# Mutations in a minibinder against holo-[acyl-carrier-protein] synthase

The site on bacterial holo-[acyl-carrier-protein] synthase poses a problem of mixed chemistry. Its strands present greasy side chains beside serines and amides, so a binder must cover nonpolar surface while accommodating groups that need hydrogen bonds. All structures and outcomes described here came from computational prediction, and none was measured.

Target sequence: MIQGIGVDIVDIARMQQRIDAASGFRELVFSPAEITYCESKANKYESYAARFAAKEAFLKAVGIGIDFSIDLNQIEITNNKAGKPYFVYTKQVEALLLTHIGFVPDAQVSLSHSREQAIAFVLFNKN

Starting binder sequence: SFFDEDEEDYEEFKKKHGEAFDDVVEEVIKILMKNNGFTREEAEELIKEVVLNFLNFKKDDGYFKIV

Predicted structure:
Amino acid sequence: MIQGIGVDIVDIARMQQRIDAASGFRELVFSPAEITYCESKANKYESYAARFAAKEAFLKAVGIGIDFSIDLNQIEITNNKAGKPYFVYTKQVEALLLTHIGFVPDAQVSLSHSREQAIAFVLFNKN
Amino acid sequence: SFFDEDEEDYEEFKKKHGEAFDDVVEEVIKILMKNNGFTREEAEELIKEVVLNFLNFKKDDGYFKIV
């Protein structure tokens, strides 16, 4: 049974500005593995924006907003061999999810982008 | 469950975001139908509600959750 769904949209030019400011934002939001992946892409800011949108959509889907602190770099989006994105959580994030919603969600993510914006939908089910 | 202004807002949102939105929406529809037993119409209605809540969220309101 579906338990939650969320959407988010991220402006790619704004993502570029925040990454290029070299303020520490990139390392706060993205895991080292995510940074390595995005930096390998010709259109790296699209990849960063999509991942940020996915993390925000995830938080909306589970109902965790500003009153619950999760470090975004501990919610990792990675790709399987077919190129399909999926979430990987640290043990700390898994424990927080168990506390707040009672299970670790099997979340599905759908991503796309135009030249200007990235969009993400996240859905999750309970077994 | 939507007002007439909501329908116009959703259509404007779709036009603004073009093919990128359509591709994501179609994938989400297929997931909902295959994995959750939704009809296409039910999936489209849920997606519309989620997007409209997102548009409202920029005004400092709320989360969307199905239980």
């Amino acid at each position: 049974m579906i338990q939650g769904i969320g959407v988010d949209i991220v402006d790619i030019a704004r993502m570029q500005q925040r990454i290029d400011a070299a303020s520490g934002f990139r390392e706060l939001v993205f895991s080292p593995a995510e940074i390595t992946y995005c930096e390998s892409k010709a259109n790296k800011y699209e990849s960063y924006a999509a991942r940020f949108a996915a993390k925000e959509a995830f938080l909306k889907a589970v109902g965790i907003g500003i009153d619950f602190s999760i470090d975004l770099n501990q919610i990792e989006i990675t790709n399987n061999k077919a190129g399909k994105p999926y979430f990987v959580y640290t043990k700390q994030v898994e424990a927080l999810l168990l506390t707040h919603i009672g299970f670790v969600p099997d979340a599905q993510v759908s991503l796309s982008h135009s030249r200007e914006q990235a969009i993400a939908f996240v859905l999750f089910n309970k077994n | 469950s939507f007002f007439d202004e909501d329908e116009e807002d959703y259509e404007e949102f779709k036009k603004k975001h073009g093919e990128a939105f359509d591709d994501v929406v179609e994938e989400v529809i297929k997931i909902l139908m295959k994995n959750n037993g939704f009809t296409r119409e039910e999936a489209e209605e849920l997606i519309k509600e989620v997007v409209l809540n997102f548009l409202n969220f920029k005004k400092d309101d709320g989360y969307f959750k199905i239980v």

The 67-residue binder laid its second helix along the target strands bearing Ser110, Phe121 and Leu123, while its first and third helices reached the stretch from target Ile5 to Ile9. Each trial mutated the baseline, the best binder up to that point, and was compared with it.

## Trial 1: Val24 to Ala and Phe54 to Tyr

For the binder carrying Val24 to Ala and Phe54 to Tyr, predicted association was favored over the starting design, making it the baseline. In the second helix, Val24 had touched target Ser110 to Ser112, Ile119 and Phe121. Alanine kept Phe121 and formed a backbone hydrogen bond to Ser110, while binder Ala20 gained one to target Ser112. Tyr54, in the third helix, retained the contacts with target Val7 to Ile9. The smaller residue may have let the helix settle closer, although neither mutation was tested alone.

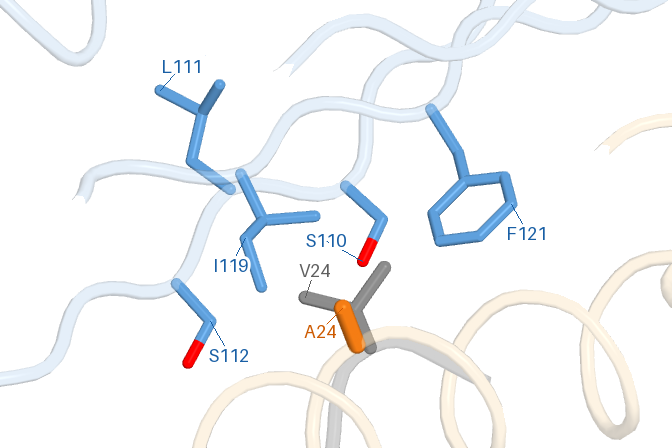
Val24 to Ala near target Ser110, Ser112 and Phe121, with the old side chain gray, the new one orange and target residues blue. Dashes in these pictures mark polar contacts in a single prediction; the discussion ignores those that don't recur across predictions.

## Trial 2: Ala20 to Ser and Leu32 to Ile

In terms of predicted binding, Ala20 to Ser with Leu32 to Ile was a large step backward and was discarded. Ser20 hydrogen-bonded to the backbone of target His113 but lost alanine's bond to Ser112 and its packing against His113 and Ser114. Further along the second helix, Ile32 kept target Leu123 and added Ile2. The binder shifted, breaking its His17 contact with target Ile9 and its Asn36 bond to target Asn125. Either added polarity or isoleucine's branching near the backbone could have been responsible.

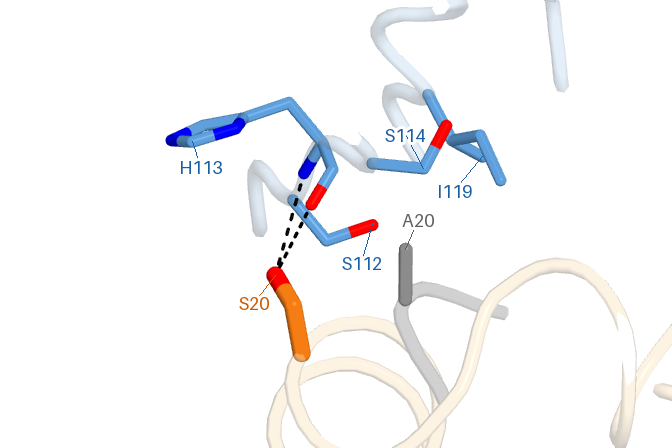
Ala20 to Ser beside target Ser112, His113 and Ser114.

## Trial 3: Ala20 to Leu and Tyr54 to Trp

With Ala20 to Leu and Tyr54 to Trp, modelled binding weakened, and the baseline stood. Leu20 reached target Gln117 and Ile119 but gave up Ser114, and binder Phe21 lost target Ile119. Trp54 kept tyrosine's contacts, added target Lys60 and hydrogen-bonded to Asp8. These added contacts did not explain the decline.

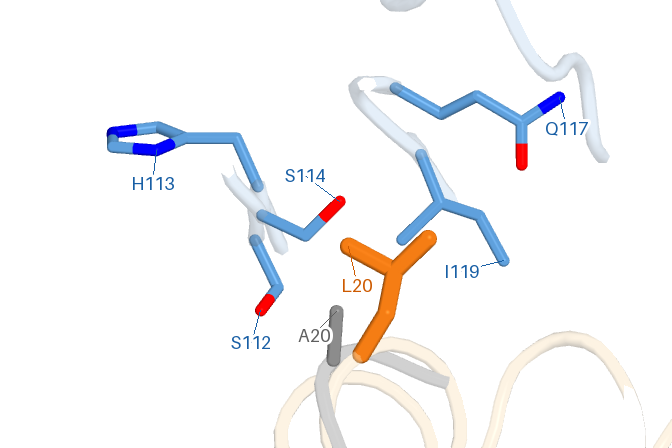
Ala20 to Leu among target Ser112, His113, Gln117 and Ile119.

## Trial 4: Ile31 to Leu and Ile47 to Phe

For the binder carrying Ile31 to Leu and Ile47 to Phe, predicted association was strongly disfavored, and both were dropped. Ile31 in the second helix had rested on target Leu123, and Ile47 in the third on target Phe121. The variant could not be placed reliably, so its contacts were unknown. Crowding by the new ring was one possible cause.

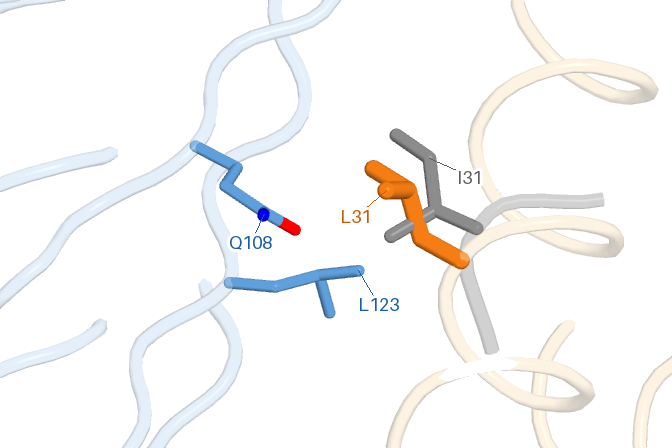
Ile31 to Leu with target Gln108 and Leu123.

## Trial 5: Ala20 to Met

In terms of predicted binding, Ala20 to Met was an improvement and became the baseline. Methionine preserved the backbone bond to target Ser112 and the contacts with His113 and Ser114, and extended to Gln117, Ala118 and Ile119. Binder Phe21 again lost target Ile119. A flexible, unbranched, nonpolar chain probably suited this junction of strands and loop.

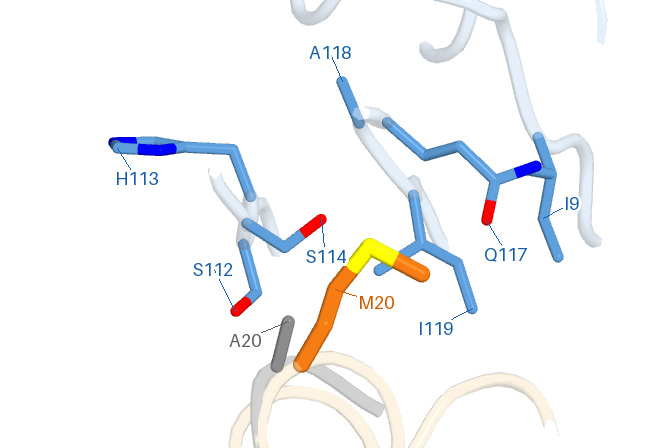
Ala20 to Met beside target Ser112 to Ser114 and Gln117 to Ile119.

## Trial 6: His17 to Tyr, Val28 to Ala and Gly62 to Val

With His17 to Tyr, Val28 to Ala and Gly62 to Val, computed binding weakened, and the baseline was retained. Tyr17, in the first helix, kept target Ile9 but traded a hydrogen bond to Gln117 for packing. Ala28, in the second, held target Phe121 but lost Leu123. In a loop, Val62 grazed target Lys60, where glycine had made no lasting contact. The binder shifted, and its Val50 left target Gly6. The loss could not be assigned to one mutation.

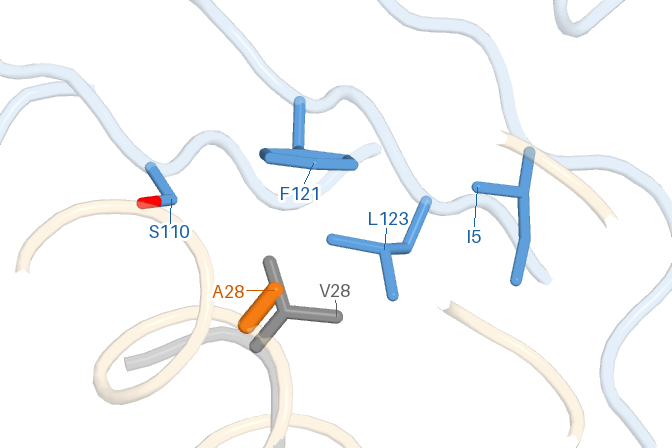
Val28 to Ala near target Phe121 and Leu123.

## Trial 7: Ile47 to Leu

For the binder carrying Ile47 to Leu, predicted association was disfavored, so isoleucine stayed. Both isomers touched target Phe121, but with leucine, binder Val50 lost target Gly6. Moving the branch point may have changed how the third helix sat on the strands.

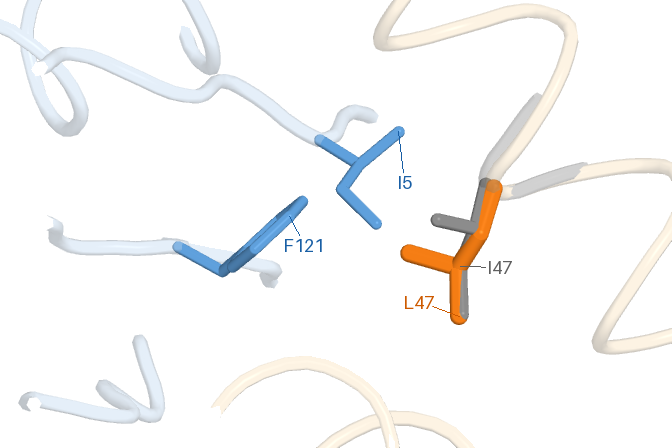
Ile47 to Leu near target Ile5 and Phe121.

## Trial 8: Phe3 to Ser, Phe38 to Met and Phe57 to Ala

In terms of modelled binding, Phe3 to Ser, Phe38 to Met and Phe57 to Ala together were a gain and entered the baseline. Loop position 3 and third-helix position 57 had no persistent target contact before or after, and loop position 38 still only brushed target Ile2. Binder Tyr54 gained a hydrogen bond to the backbone of target Ile9. Any benefit from removing these rings was presumably indirect.

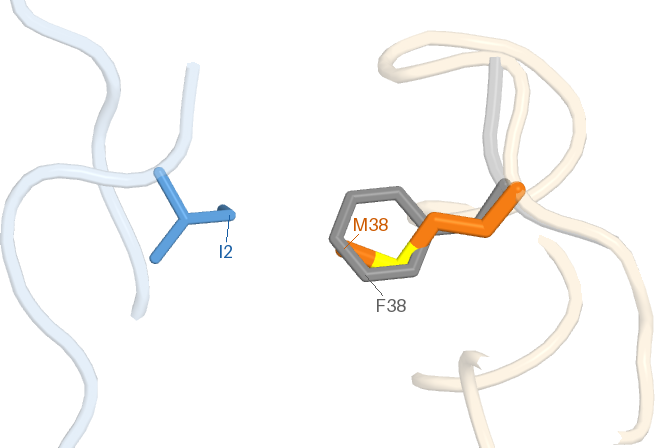
Phe38 to Met beside target Ile2.

## Trial 9: Ala24 to Asn, Ile31 to Gln and Phe64 to Trp

With Ala24 to Asn, Ile31 to Gln and Phe64 to Trp, predicted binding weakened sharply, and the set was rejected. No dependable arrangement of the complex emerged. Ala24 had lain against target Ser110 and Phe121, Ile31 against target Gln108 and Leu123, and loop residue Phe64 had made no stable contact. Burying amides against nonpolar side chains may have been costly.

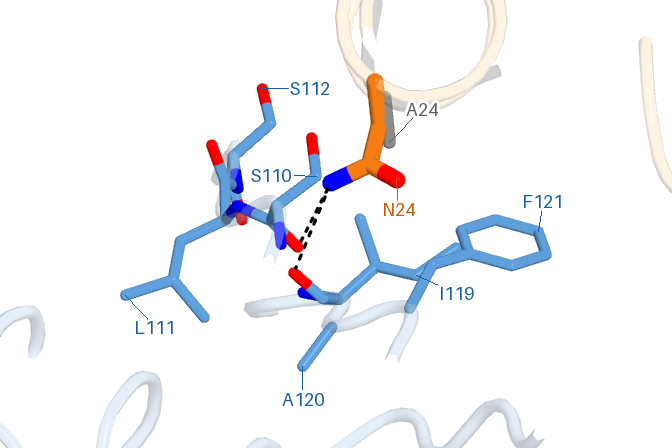
Ala24 to Asn near target Ser110, Ser112 and Phe121.

## Trial 10: Val25 to Trp, Lys65 to Tyr and Ile66 to Leu

For the binder carrying Val25 to Trp, Lys65 to Tyr and Ile66 to Leu, computed association was disfavored, leaving the baseline unchanged. Val25 in the second helix had packed against target Phe121, which tryptophan only skimmed. Tail positions 65 and 66 remained without lasting contacts, and binder Asn35 lost its hydrogen bond to target Gln108. The bulky ring may have fitted poorly.

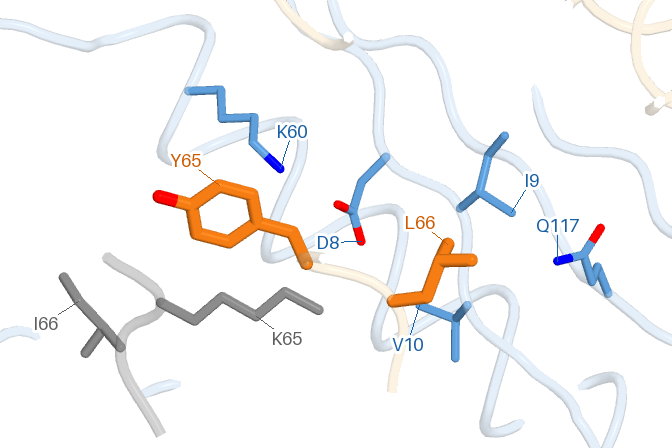
Ile66 to Leu and Lys65 to Tyr, with the old binder superimposed on the new pose and target Asp8, Ile9 and Lys60 drawn.

## Trial 11: Asn35 to Tyr, Asn36 to Ile and Tyr63 to Phe

In terms of predicted binding, Asn35 to Tyr, Asn36 to Ile and Tyr63 to Phe were a setback and were not kept. At the end of the second helix, the asparagines had hydrogen-bonded to target Gln108 and Asn125, respectively. Tyr35 found no regular partner, Ile36 merely touched Asn125, and binder Ile31 lost target Leu123. Loop residue Phe63 gained a contact with the target's Ile66, which apparently could not offset the lost amide pairings.

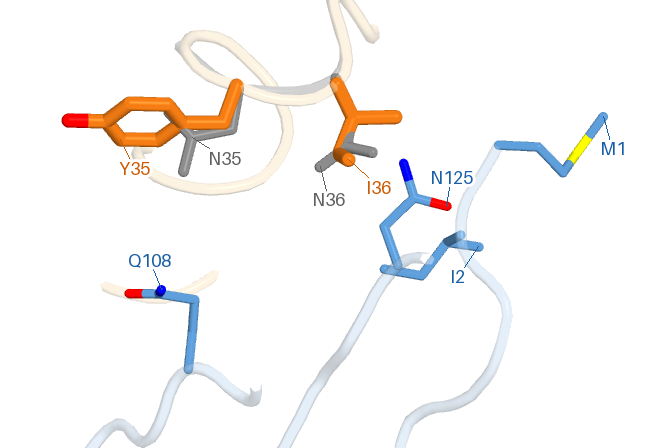
Asn36 to Ile and Asn35 to Tyr near target Gln108 and Asn125.

## Trial 12: His17 to Tyr, Phe21 to Tyr and Val25 to Ala

With His17 to Tyr, Phe21 to Tyr and Val25 to Ala, modelled binding improved, and all were carried forward. Tyr17 again lay against target Ile9 and Gln117 without histidine's hydrogen bond. In the second helix, position 21 moved from target Ile119 to Phe121, with which Ala25 kept only a glancing contact. Binder Tyr54 gained packing with target Ile9 and left Lys60, while binder Val51 lost target Phe121. The smaller Ala25 may have made room for Tyr21, but no mutation could be credited individually.

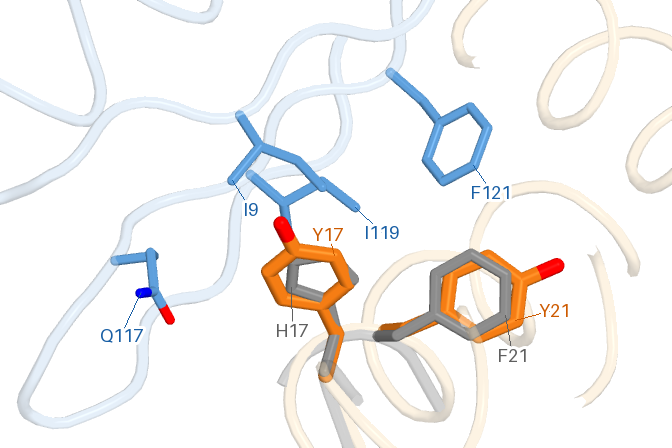
His17 to Tyr and Phe21 to Tyr with target Ile9, Gln117, Ile119 and Phe121.

## Trial 13: Met20 to Gln

For the binder carrying Met20 to Gln, predicted association was heavily disfavored, so methionine remained. Glutamine kept the backbone bond to target Ser112 and touched His113 and Ile119, but lost Ser114, Gln117 and Ala118. Because the side chains are similar in length, the result suggested that nonpolar character mattered as well as reach.

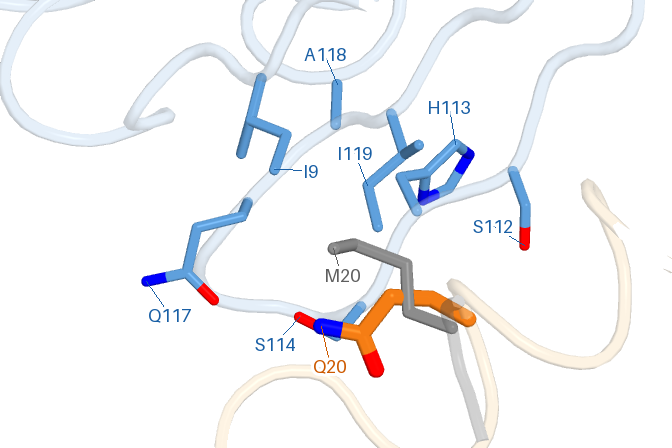
Met20 to Gln beside target Ser112 to Ser114 and Gln117 to Ile119.

## Trial 14: Ile66 to Val

In terms of computed binding, Ile66 to Val was neither a clear gain nor a loss, and it was not adopted. Neither side chain engaged the target consistently from the binder's tail, so removing a carbon probably mattered little.

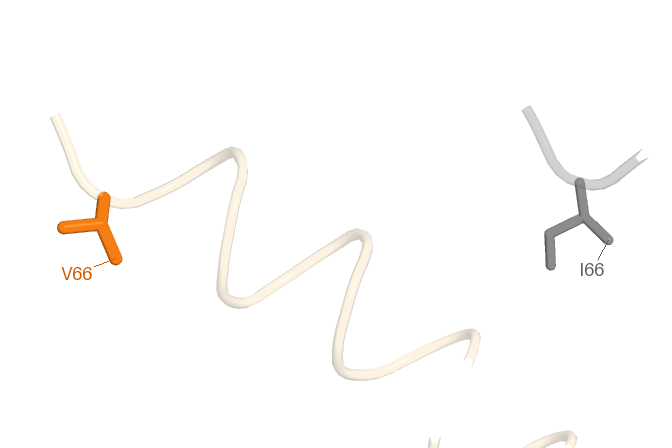
Ile66 to Val, with the old binder superimposed on the new pose and no target residue near enough to draw.

## Trial 15: Val28 to Ala and Glu49 to Lys

With Val28 to Ala and Glu49 to Lys, predicted binding held about steady, and the baseline stayed. This time Ala28 kept both target Phe121 and Leu123, while third-helix position 49 stayed off the interface with either charge. Binder Leu32 and Val51 gained target Ile2 and Phe121, respectively, perhaps balancing the lost bond from binder Asn35 to target Gln108.

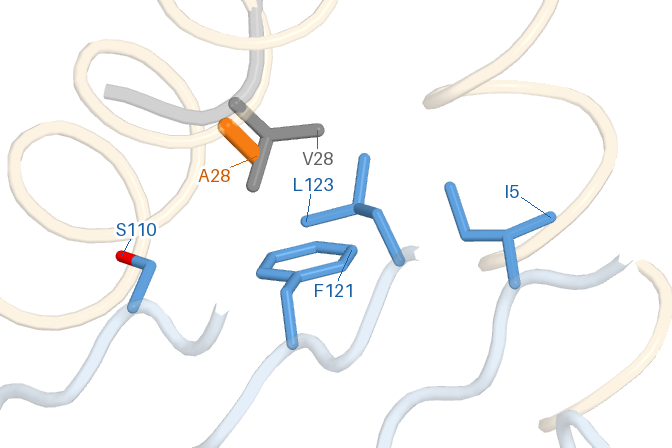
Val28 to Ala with target Ser110, Phe121 and Leu123.

## Trial 16: Tyr17 to Trp, Tyr21 to Lys and Val28 to Ser

For the binder carrying Tyr17 to Trp, Tyr21 to Lys and Val28 to Ser, modelled association was disfavored, and the set was discarded. Trp17 left target Ile9 for the region from Ser112 to Ile119, Lys21 lost target Phe121, and Ser28 lost target Leu123. The binder shifted, and its Met20 lost the backbone bond to target Ser112. Tryptophan may have competed for methionine's site while the polar replacements eroded nonpolar packing.

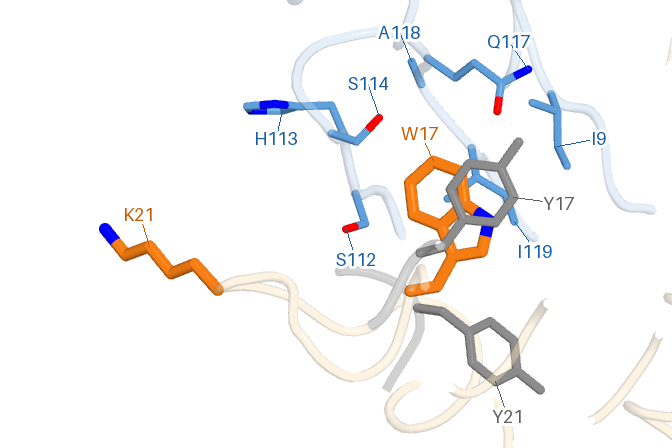
Tyr17 to Trp and Tyr21 to Lys, with the old binder superimposed on the new pose and target Ile9, Ser112 and Ile119 drawn.

## The final design and the target's preferences

The best design came from trial 12 and also carried the mutations of trials 1, 5 and 8. It was predicted to bind far better than the starting binder, with a confidently modelled interface.

Final binder sequence: SFSDEDEEDYEEFKKKYGEMYDDAAEEVIKILMKNNGMTREEAEELIKEVVLNYLNAKKDDGYFKIV

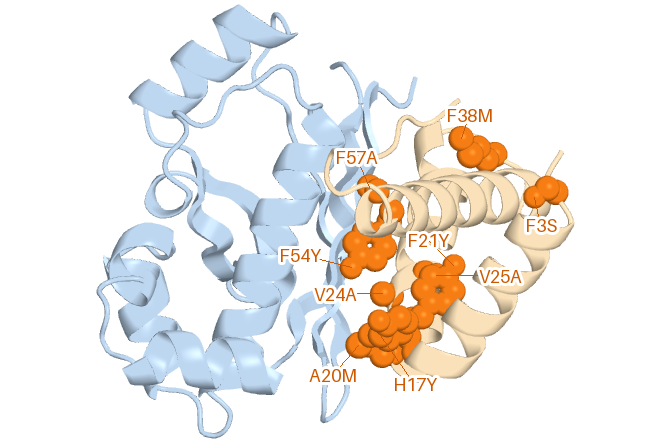
The final complex, with the target pale blue, the binder pale orange and side chains that differ from the start as orange spheres.

The predictions favored a nonpolar binder face with hydrogen bonds along it. Single mutations gave the clearest evidence: position 20 preferred methionine to alanine or glutamine between target Ser112 and Ile119, and position 47 preferred isoleucine to leucine against target Phe121.

Combined mutations more tentatively supported a small Ala24, with its backbone bonded to target Ser110, and aromatic rings at binder positions 17, 21 and 54 against target Ile9 and Phe121. Binder Val28, Ile31 and Leu32 covered target Leu123, with alanine tolerated at position 28 in one setting, and binder Val50 covered target Ile5 to Val7. Binder Asn35 and Asn36 supplied amide partners for target Gln108 and Asn125.

The predictions argued against glutamine at position 20 and, less directly, against polar replacements at 24, 28 and 31, tryptophan at 17, 25 and 54, and removing both asparagines. Extra contacts alone did not ensure better predicted binding, and variants that shifted the binder on the strands all fared worse.